Target, a nitroreductase family deazaflavin-dependent oxidoreductase from the Terrabacteria group: MAPPTRLRALRSFAVRYVNPITRLFAGWLPGFALLTYTGRKTGRTYRTPINVLRHGNHYVFALTYGAEESQWVKNILAAGGCKMRRMGRDVRLVEPELLINPDPRLVPPALRIFGRLARVTEFVRMRAAP
Starting binder, a nanobody of 125 residues: EVQLVESGGGLVEAGGSLRLSCVASGLTFNDYVLAWFRQVPGQEREFVSHIIVRFDVTYYADSVKGRFTISRDNAKNAMYLQMNELKPDDTAVYYCAAKPGNRIITPKSPRGYFWGQGTQVTVSS

Folding the sequences together gives this model.
């Protein structure tokens, strides 16, 4: 029994967090990005595949498990940004903001819909640096 | 009602150190972003540092990074700014600030904060 197209997309999202092959392709796949940042306690470099949507000159990340459970969020907030590989391009992200129950104008419509369905109330928003 | 009271300002020689304190009433720190800003007369308030209390995550303006350290003491409901290697350019009125943590404030935005009255820091050359 093959899963529906939406379940297949959800499976691909889930495989991103546990499958090292997903890390190789996250920087190229639509709706995905590979974030590179420094650990705030270790000083080591980490790479995290994550879903992202562009919103103007900003990029918005839905926090499915919330900021408390997201070490990448805490590390990026402490570093003041990160490097992102998206759609085959490298972008420096700066001025990270943690948004809790934000004004809808700060979140792309697709993430608002996803947030309602998944009960996501927390987001990270970053600006692309030149 | 939220009230913030700064102390510890004063006159210090260049290269010296000062420790600013901020005691809060009318809030519990757990869900707040605590910050220091500074202002030179005729200029807008400049972000210095903040701490996101819930995550114990700190951030500093480039001009003070490595010289200033923000910290807090939950039992005393107090926040501190340790200022080392002070320069004449650090001369300003320093403000303690607090914002509910339902949204993280960008470093350059003074909006949404409760403010203290400020304490003068003067660094002589």
């Amino acid at each position: 029994m093959a899963p529906p197209t939406r379940l297949r997309a959800l499976r691909s999202f889930a495989v991103r967090y546990v499958n090292p092959i997903t890390r190789l392709f996250a920087g190229w796949l639509p709706g995905f990005a590979l974030l590179t940042y420094t650990g705030r306690k270790t000083g080591r470099t980490y790479r995290t595949p994550i879903n992202v949507l562009r919103h103007g000159n900003h990029y918005v990340f839905a926090l499915t498990y919330g900021a408390e459970e997201s070490q990448w969020v805490k590390n990026i907030l402490a570093a003041g940004g990160c490097k992102m590989r998206r759609m085959g391009r490298d972008v420096r992200l700066v001025e990270p903001e943690l948004l809790i129950n934000p004004d809808p104008r700060l979140v792309p419509p697709a993430l608002r819909i996803f947030g309602r369905l998944a009960r996501v109330t927390e987001f990270v928003r970053m600006r692309a640096a030149p | 009602e939220v009230q913030l009271v700064e102390s510890g300002g004063g006159l210090v020689e260049a290269g010296g150190s000062l420790r600013l304190s901020c005691v809060a009433s009318g809030l519990t720190f757990n869900d707040y972003v605590l910050a220091w800003f500074r202002q030179v007369p005729g200029q807008e308030r400049e972000f210095v540092s903040h701490i996101i209390v819930r995550f114990d995550v700190t951030y500093y303006a480039d001009s003070v990074k490595g010289r200033f350290t923000i910290s807090r003491d939950n039992a005393k409901n107090a926040m501190y700014l340790q200022m080392n290697e002070l320069k004449p350019d650090d001369t300003a009125v320093y403000y303690c600030a607090a914002k509910p943590g339902n949204r993280i404030i960008t470093p350059k935005s003074p909006r949404g904060y409760f403010w203290g009255q400020g304490t003068q820091v003067t660094v002589s050359s």

Residues are numbered sequentially along each chain as shown, not by an antibody scheme. In the starting model, the binder's CDR2 lies against helical target residues A67, E68, K74, L77, A78 and A79 and the adjoining loop residue G80, while its CDR3 reaches strand residues E97 and L98. Binder R54 forms a salt bridge with target E68. Binder F55 covers A67, E68, K74 and L98, V57 sits on K74, L77 and A78, Y59 rests on A79 and G80, and T106 contacts E97. The site thus combines a greasy helical face with acidic patches. All structures are modelled, and all effects are computed from interface scores rather than measured. Each mutant is built on the current lead, which changes only when a mutant ranks above it.

The first mutant carries F55→Y in CDR2. In the starting design, F55 packs against target A67, E68, K74 and L98. The substitution is strongly disfavored by the calculation, and the starting design remains the current lead. The mutant has no reliably modelled pose, so its contacts cannot be read. A plausible reason is that tyrosine's added hydroxyl is poorly suited to a largely greasy pocket.

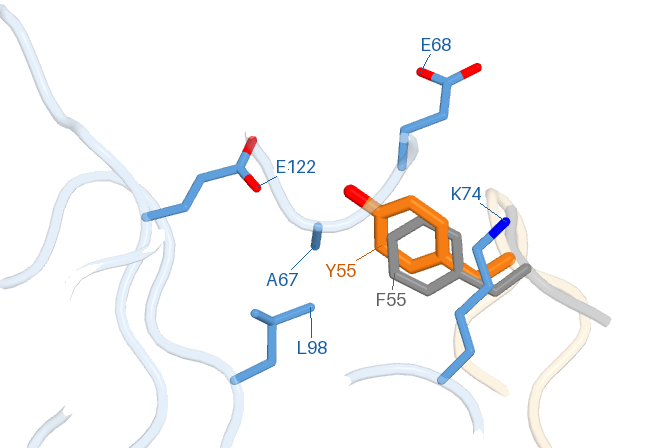
Close-up of F55→Y with target A67, E68, K74, L98 and E122; the old side chain is gray, the new one orange and the target's residues blue. Only one of the repeated predictions is pictured each time, with dashes for its possible hydrogen bonds; the text follows the consensus of the predictions, so the two can differ.

The next substitution, Y59→H, is also in CDR2, where Y59 packs on target A79 and G80. The mutant is inferior by the score, and the lead is retained. Its placement is too uncertain to show what H59 touches. Histidine is smaller and more polar than tyrosine, which probably means less cover over this small, apolar patch.

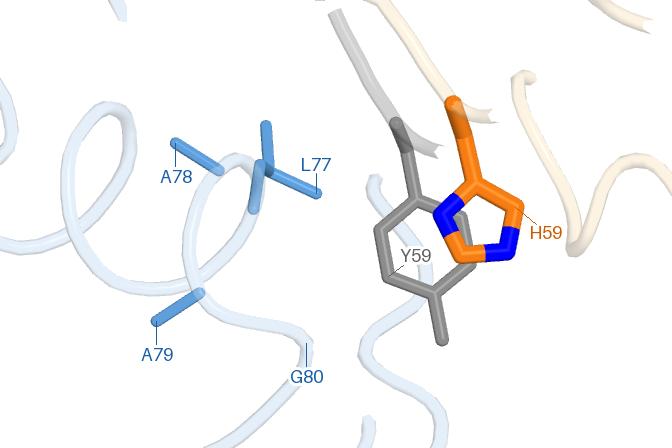
Close-up of Y59→H with target L77, A78, A79 and G80.

In CDR3, G101→K replaces a glycine that only grazes target I100. The substitution is expected to reduce affinity, and the lead stands. No dependable pose is available for K101. The slight original contact does not explain the loss, though a long charged side chain may simply not be accommodated here.

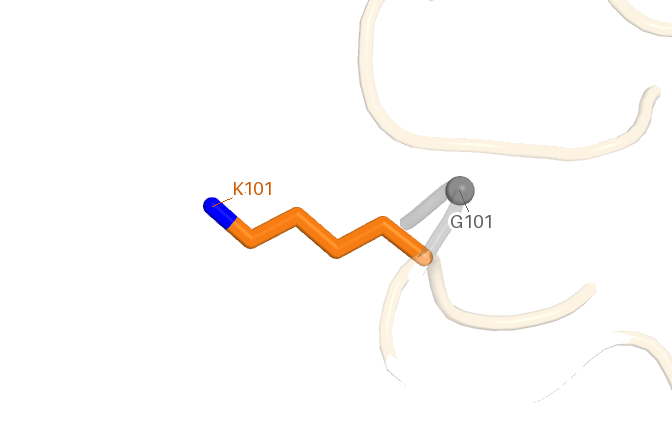
Close-up of G101→K; no target residue is close enough to be drawn.

A double mutant combines R54→G in CDR2 with T106→D in CDR3. R54 holds the salt bridge with target E68, and T106 packs on target E97. The pair ranks far lower than the current lead, which is kept. The model does not settle on a trustworthy pose. Charge offers a likely reason, since one substitution removes a positive partner for E68 and the other places an acid near E97, but their separate shares are unknown.

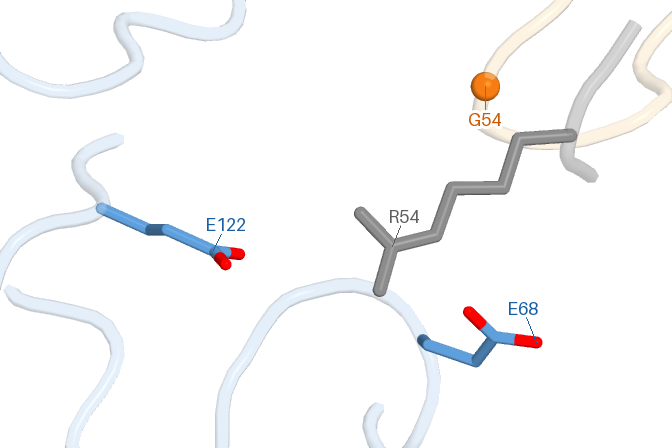
Close-up of R54→G with target E68 and E122.

I52→V trims a CDR2 side chain that makes only marginal contact with target L77. The mutant ranks lower, and the lead is unchanged. Its pose is not confidently resolved. Valine is smaller than isoleucine by one methylene group, so a slight loss of hydrophobic contact or of support within the loop is possible.

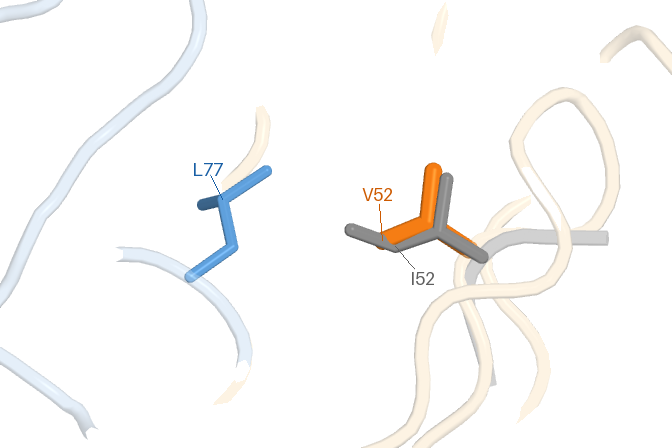
Close-up of I52→V with target L77.

I104→D exchanges a greasy CDR3 residue for an acid. I104 has only glancing contact with target E97 and L98. The substitution is favored by the calculation, and this mutant becomes the current lead. D104 now packs on target L99, and its side chain hydrogen-bonds to the backbone of I100; elsewhere, F55 also reaches L77. The likely reason is that aspartate can form a polar link that isoleucine's side chain cannot.

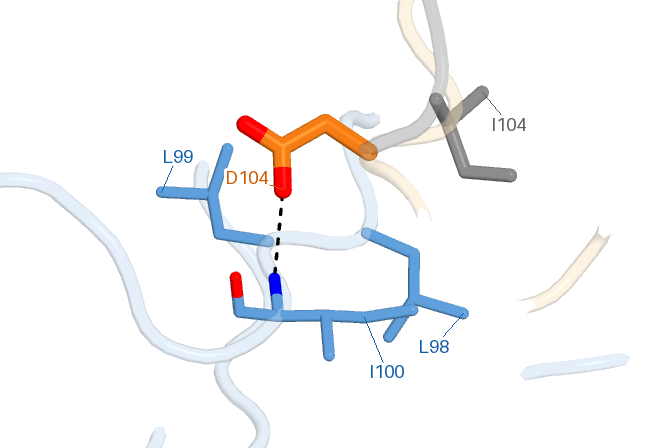
Close-up of I104→D with target L98, L99 and I100.

Two CDR3 substitutions come together next: G101→H, where glycine skims target I100, and K108→R, where lysine lies at the edge of contact with target E95. The double mutant is inferior by the score, so the lead with D104 is retained. H101 packs on L98 and I100, and R108 still only brushes E95. However, D104 loses both L99 and its hydrogen bond to I100, turning to target L106 instead, and F55 no longer reaches L77. The bulk of histidine may displace its neighbor, although the two substitutions are not separated.

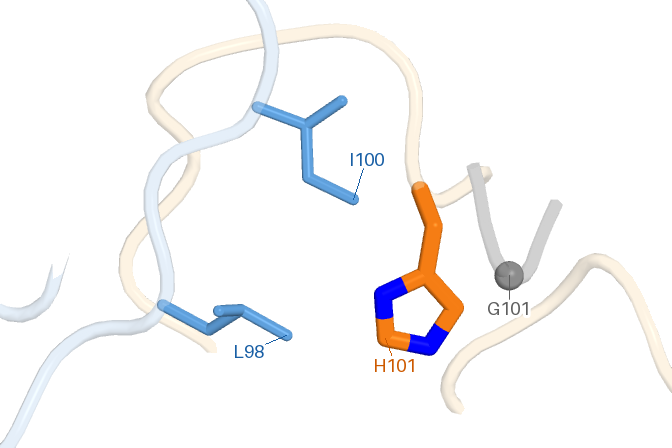
Close-up of G101→H with target L98 and I100.

Y59→G removes a whole side chain from CDR2. In the current lead, Y59 packs on target G80. The mutant ranks far lower, and the lead is kept. There is no reliable pose from which to read new contacts, but glycine has no side chain to replace tyrosine's broad aromatic surface.

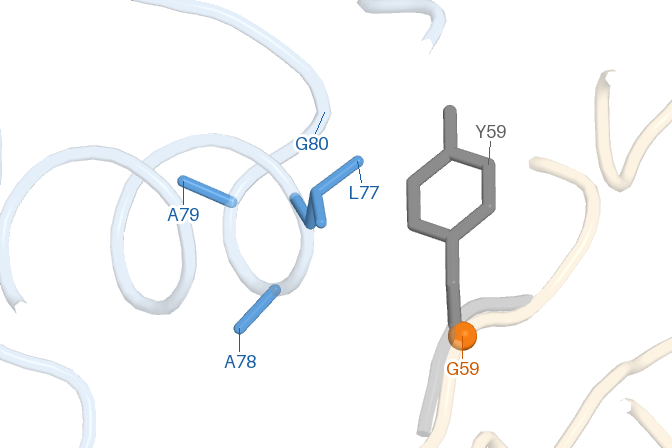
Close-up of Y59→G with target L77, A78, A79 and G80, the mutant laid onto the pose of the earlier design.

G101→A adds a single methyl group in CDR3, at a glycine that barely meets target I100. This substitution, too, is disfavored by the calculation, and the lead persists. The modelled pose is uncertain. Contacts give no explanation; glycine's unusual backbone freedom may matter to the loop.

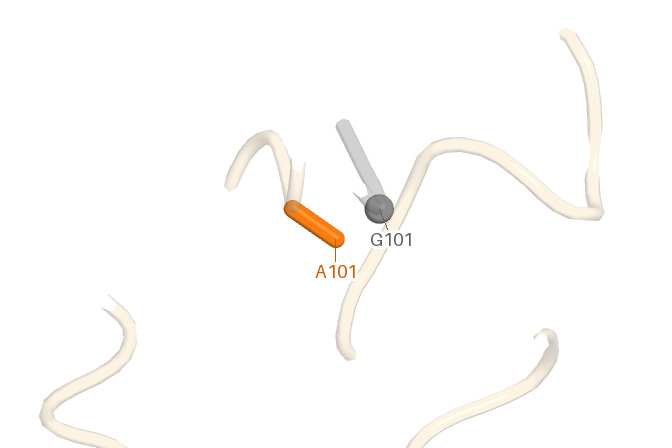
Close-up of G101→A; no target residue is close enough to be drawn.

R103→I changes a charged CDR3 side chain to a greasy one. R103 makes only slight contact with target I100. The mutant is expected to reduce affinity, and the lead does not change. Its pose cannot be trusted in detail. The original contact is too weak to account for the result, though loss of positive charge near an acidic surface may contribute.

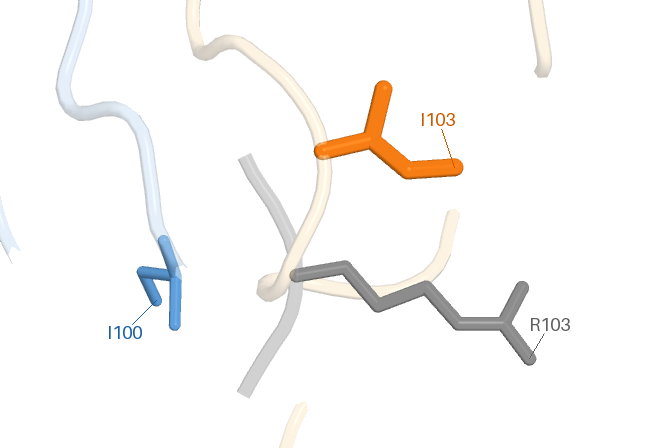
Close-up of R103→I with target I100.

Y59→R places a long, positively charged side chain at the CDR2 position that packs on target G80. By the score, this mutant is greatly inferior, and the lead is retained. No confident placement of R59 emerges. Arginine is large but lacks tyrosine's aromatic ring, and its charge finds no obvious partner in this apolar patch.

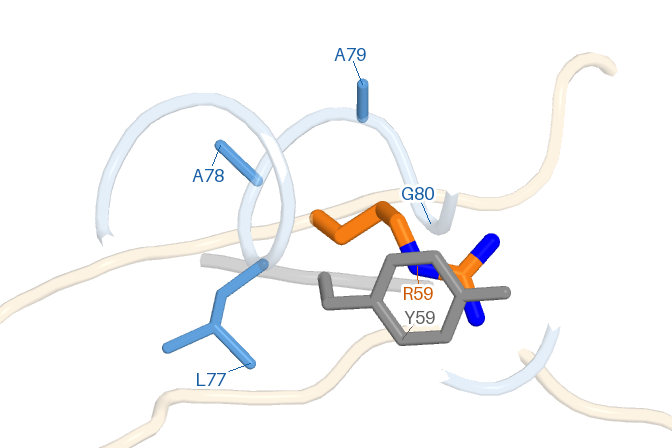
Close-up of Y59→R with target L77, A78, A79 and G80.

T106→V swaps a hydroxyl for a methyl group in CDR3, at a residue that packs on target E97. The mutant is superior by the score and becomes the current lead, now carrying D104 and V106. V106 keeps the same contact with E97, so the contacts themselves do not explain the gain. Valine's greater hydrophobicity at nearly equal size is a possible reason.

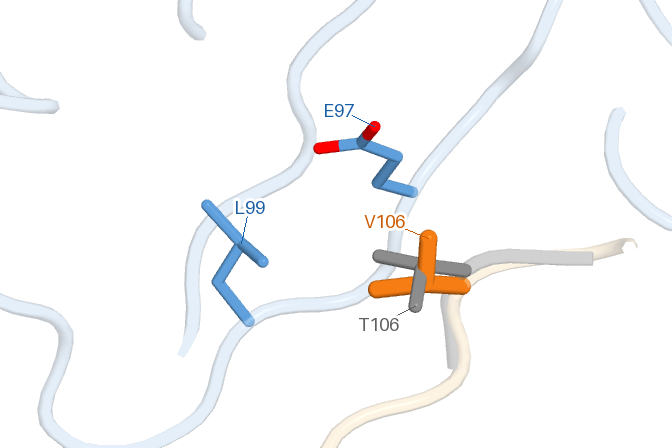
Close-up of T106→V with target E97 and L99.

Another double mutant joins I52→T and Y59→F, both in CDR2. I52 lightly touches target L77, and Y59 packs on G80. Together the substitutions are strongly disfavored by the calculation, leaving the lead as it was. The mutant's pose is unreliable. Both positions lose something, hydrophobic bulk at 52 and a hydroxyl at 59, but the result does not show which matters more.

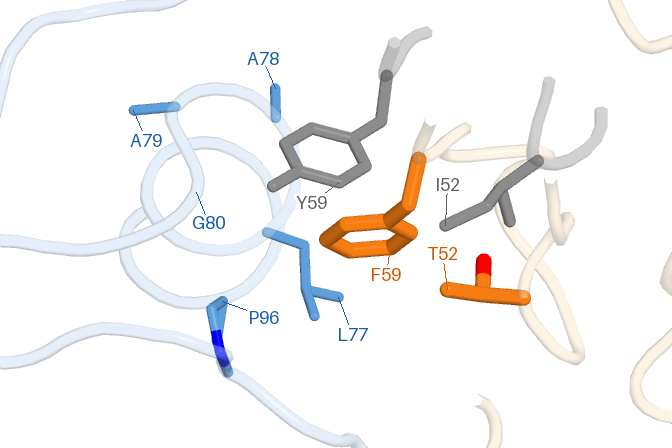
Close-up of I52→T and Y59→F with target L77, A78, A79, G80 and P96.

F55→L in CDR2 is combined with N102→R in CDR3. F55 packs on target A67, E68, K74, L77 and L98, while N102 merely grazes I100. The double mutant ranks higher and becomes the current lead. L55 keeps A67, E68 and K74 but gives up L77 and L98; R102 forms a salt bridge with E68. This new charge pairing is a plausible source of the gain, though neither substitution is tested alone.

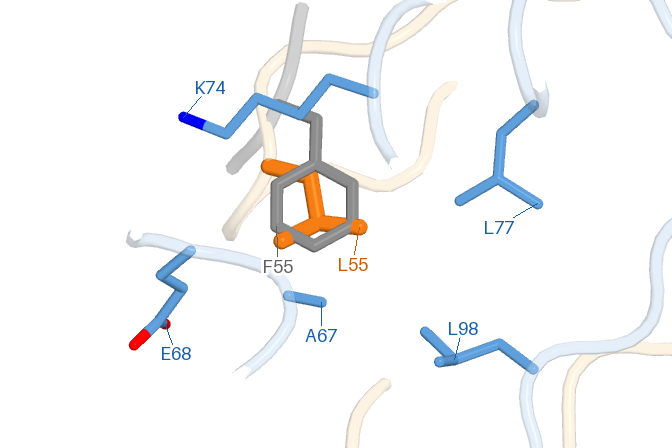
Close-up of F55→L with target A67, E68, K74, L77 and L98.

G101→D puts an acid at a CDR3 glycine that has no steady target contact in the current lead. The mutant is inferior by the score, and the lead remains. D101 just reaches target I100, while R54 and R102 both lose their salt bridges with E68, R54 keeping only packing contact. The new negative charge may disturb these arginines.

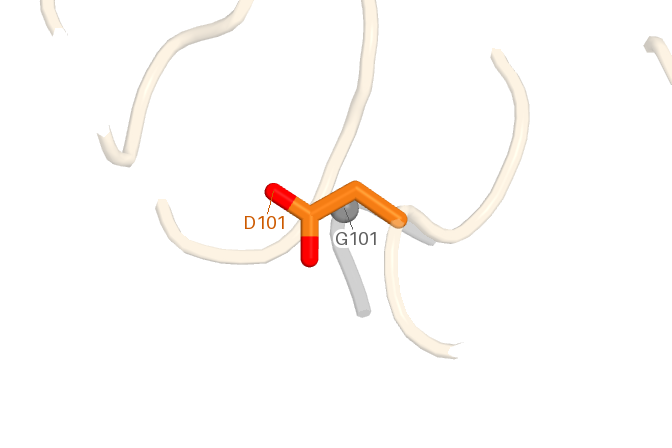
Close-up of G101→D; no target residue is close enough to be drawn.

D104→V and I105→P alter adjacent CDR3 residues. D104 packs on target L99 and hydrogen-bonds through its side chain to the backbone of I100; I105 packs on L98 and shares a backbone-to-backbone hydrogen bond with it. The pair ranks far lower, and the lead is kept. V104 takes up packing and a backbone hydrogen bond with L98, but P105 only skirts P96 and E97. R102 loses its salt bridge with E68, and P107 loses P96 and E97. Proline's limited capacity for backbone hydrogen bonding is a likely factor.

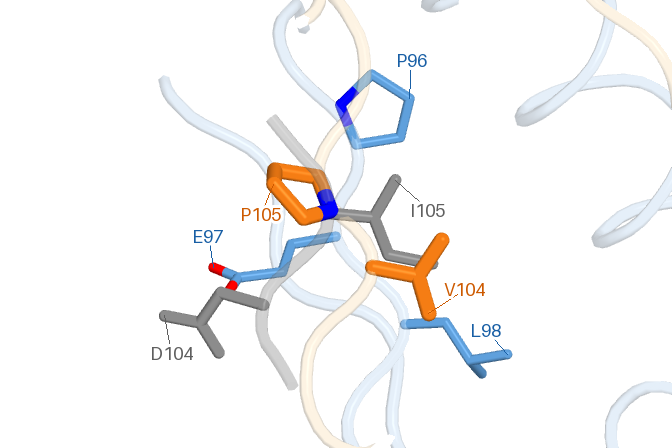
Close-up of D104→V and I105→P with target P96, E97 and L98, the old binder laid onto the new pose.

I105→P is then made alone, again replacing the residue that packs on and backbone-bonds to target L98. The substitution is expected to reduce affinity greatly, and the lead stands. P105 only grazes E97 and L99. The R102 salt bridge and both D104 contacts disappear, although R54 gains packing on E68 and Y59 on A79. Proline at 105 is therefore enough for a large predicted loss, consistent with its poor fit to a backbone-bonded strand contact.

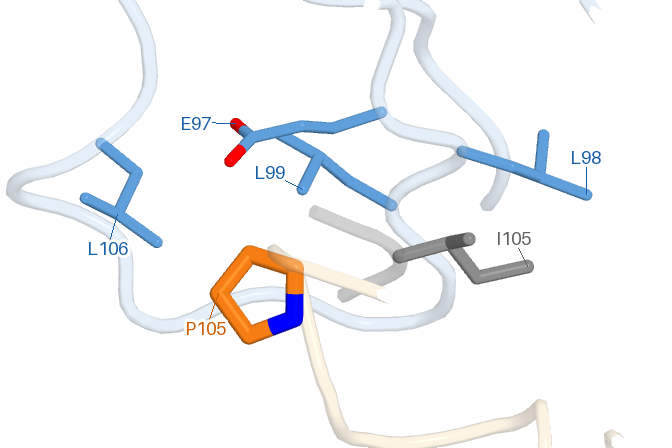
Close-up of I105→P with target E97, L98, L99 and L106, the old binder laid onto the new pose.

P100→S and D104→V are both in CDR3. P100 has no steady target contact, whereas D104 packs on target L99 and binds the backbone of I100 through its side chain. The double mutant is disfavored by the calculation, and the lead is unchanged. The pose shifts: V104 forms a backbone hydrogen bond with L98, R102 forms one with I100, and R103 forms a salt bridge with E97. In exchange, R102 loses E68 and I105 loses its contacts with L98. The new contacts apparently do not compensate, but the two substitutions cannot be judged separately.

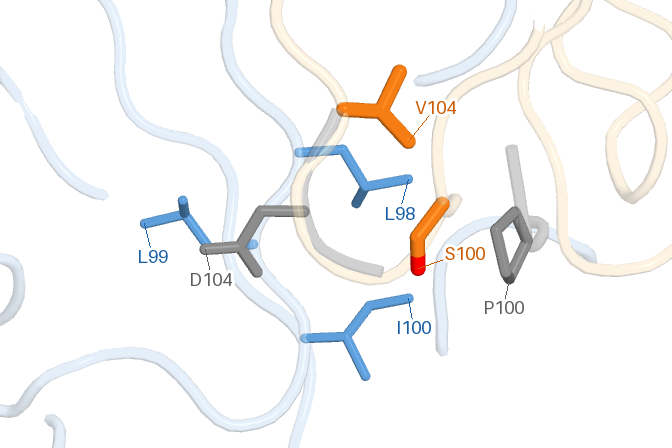
Close-up of P100→S and D104→V with target L98, L99 and I100.

The overall best design is thus the lead carrying L55, R102, D104 and V106, which ranks far higher than the starting design: EVQLVESGGGLVEAGGSLRLSCVASGLTFNDYVLAWFRQVPGQEREFVSHIIVRLDVTYYADSVKGRFTISRDNAKNAMYLQMNELKPDDTAVYYCAAKPGRRDIVPKSPRGYFWGQGTQVTVSS

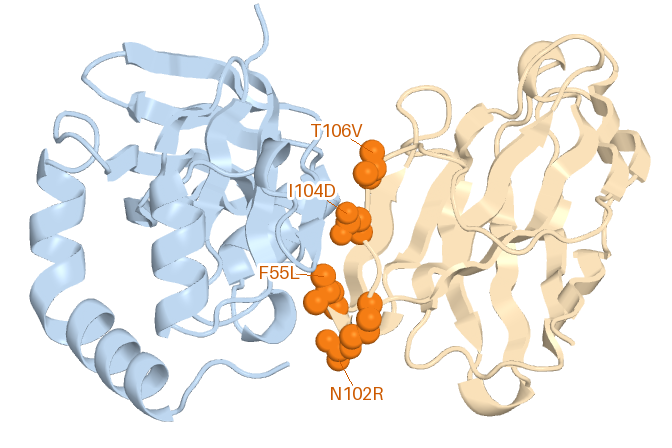
The whole modelled complex, target pale blue and binder pale orange, with the side chains that differ from the starting design as orange spheres.

The predictions favor a binder that pairs positive charge with the target's acids and lays compact hydrophobic groups beside them. In the best model, R54 bridges E68 and E122, and R102 also bridges E68. Position 55 suits a purely hydrophobic side chain: phenylalanine and leucine both appear in leads, whereas tyrosine costs heavily. V57, never varied, covers K74, L77 and A78. Tyrosine is preferred at 59 over histidine, glycine and arginine; phenylalanine there is tested only alongside a change at 52, where isoleucine outranks valine.

In CDR3, glycine is favored at 101: lysine, alanine and aspartate each rank lower, as does histidine in a double mutant. R103 is better kept than changed to isoleucine. Aspartate at 104 gains over isoleucine by linking to the backbone of I100, while valine there appears only in losing pairs. I105 should keep its backbone bond and packing with L98, and proline should be avoided. Valine is preferred to threonine at 106, beside E97; an acid there looks unwise, though it is tested only together with the loss of R54.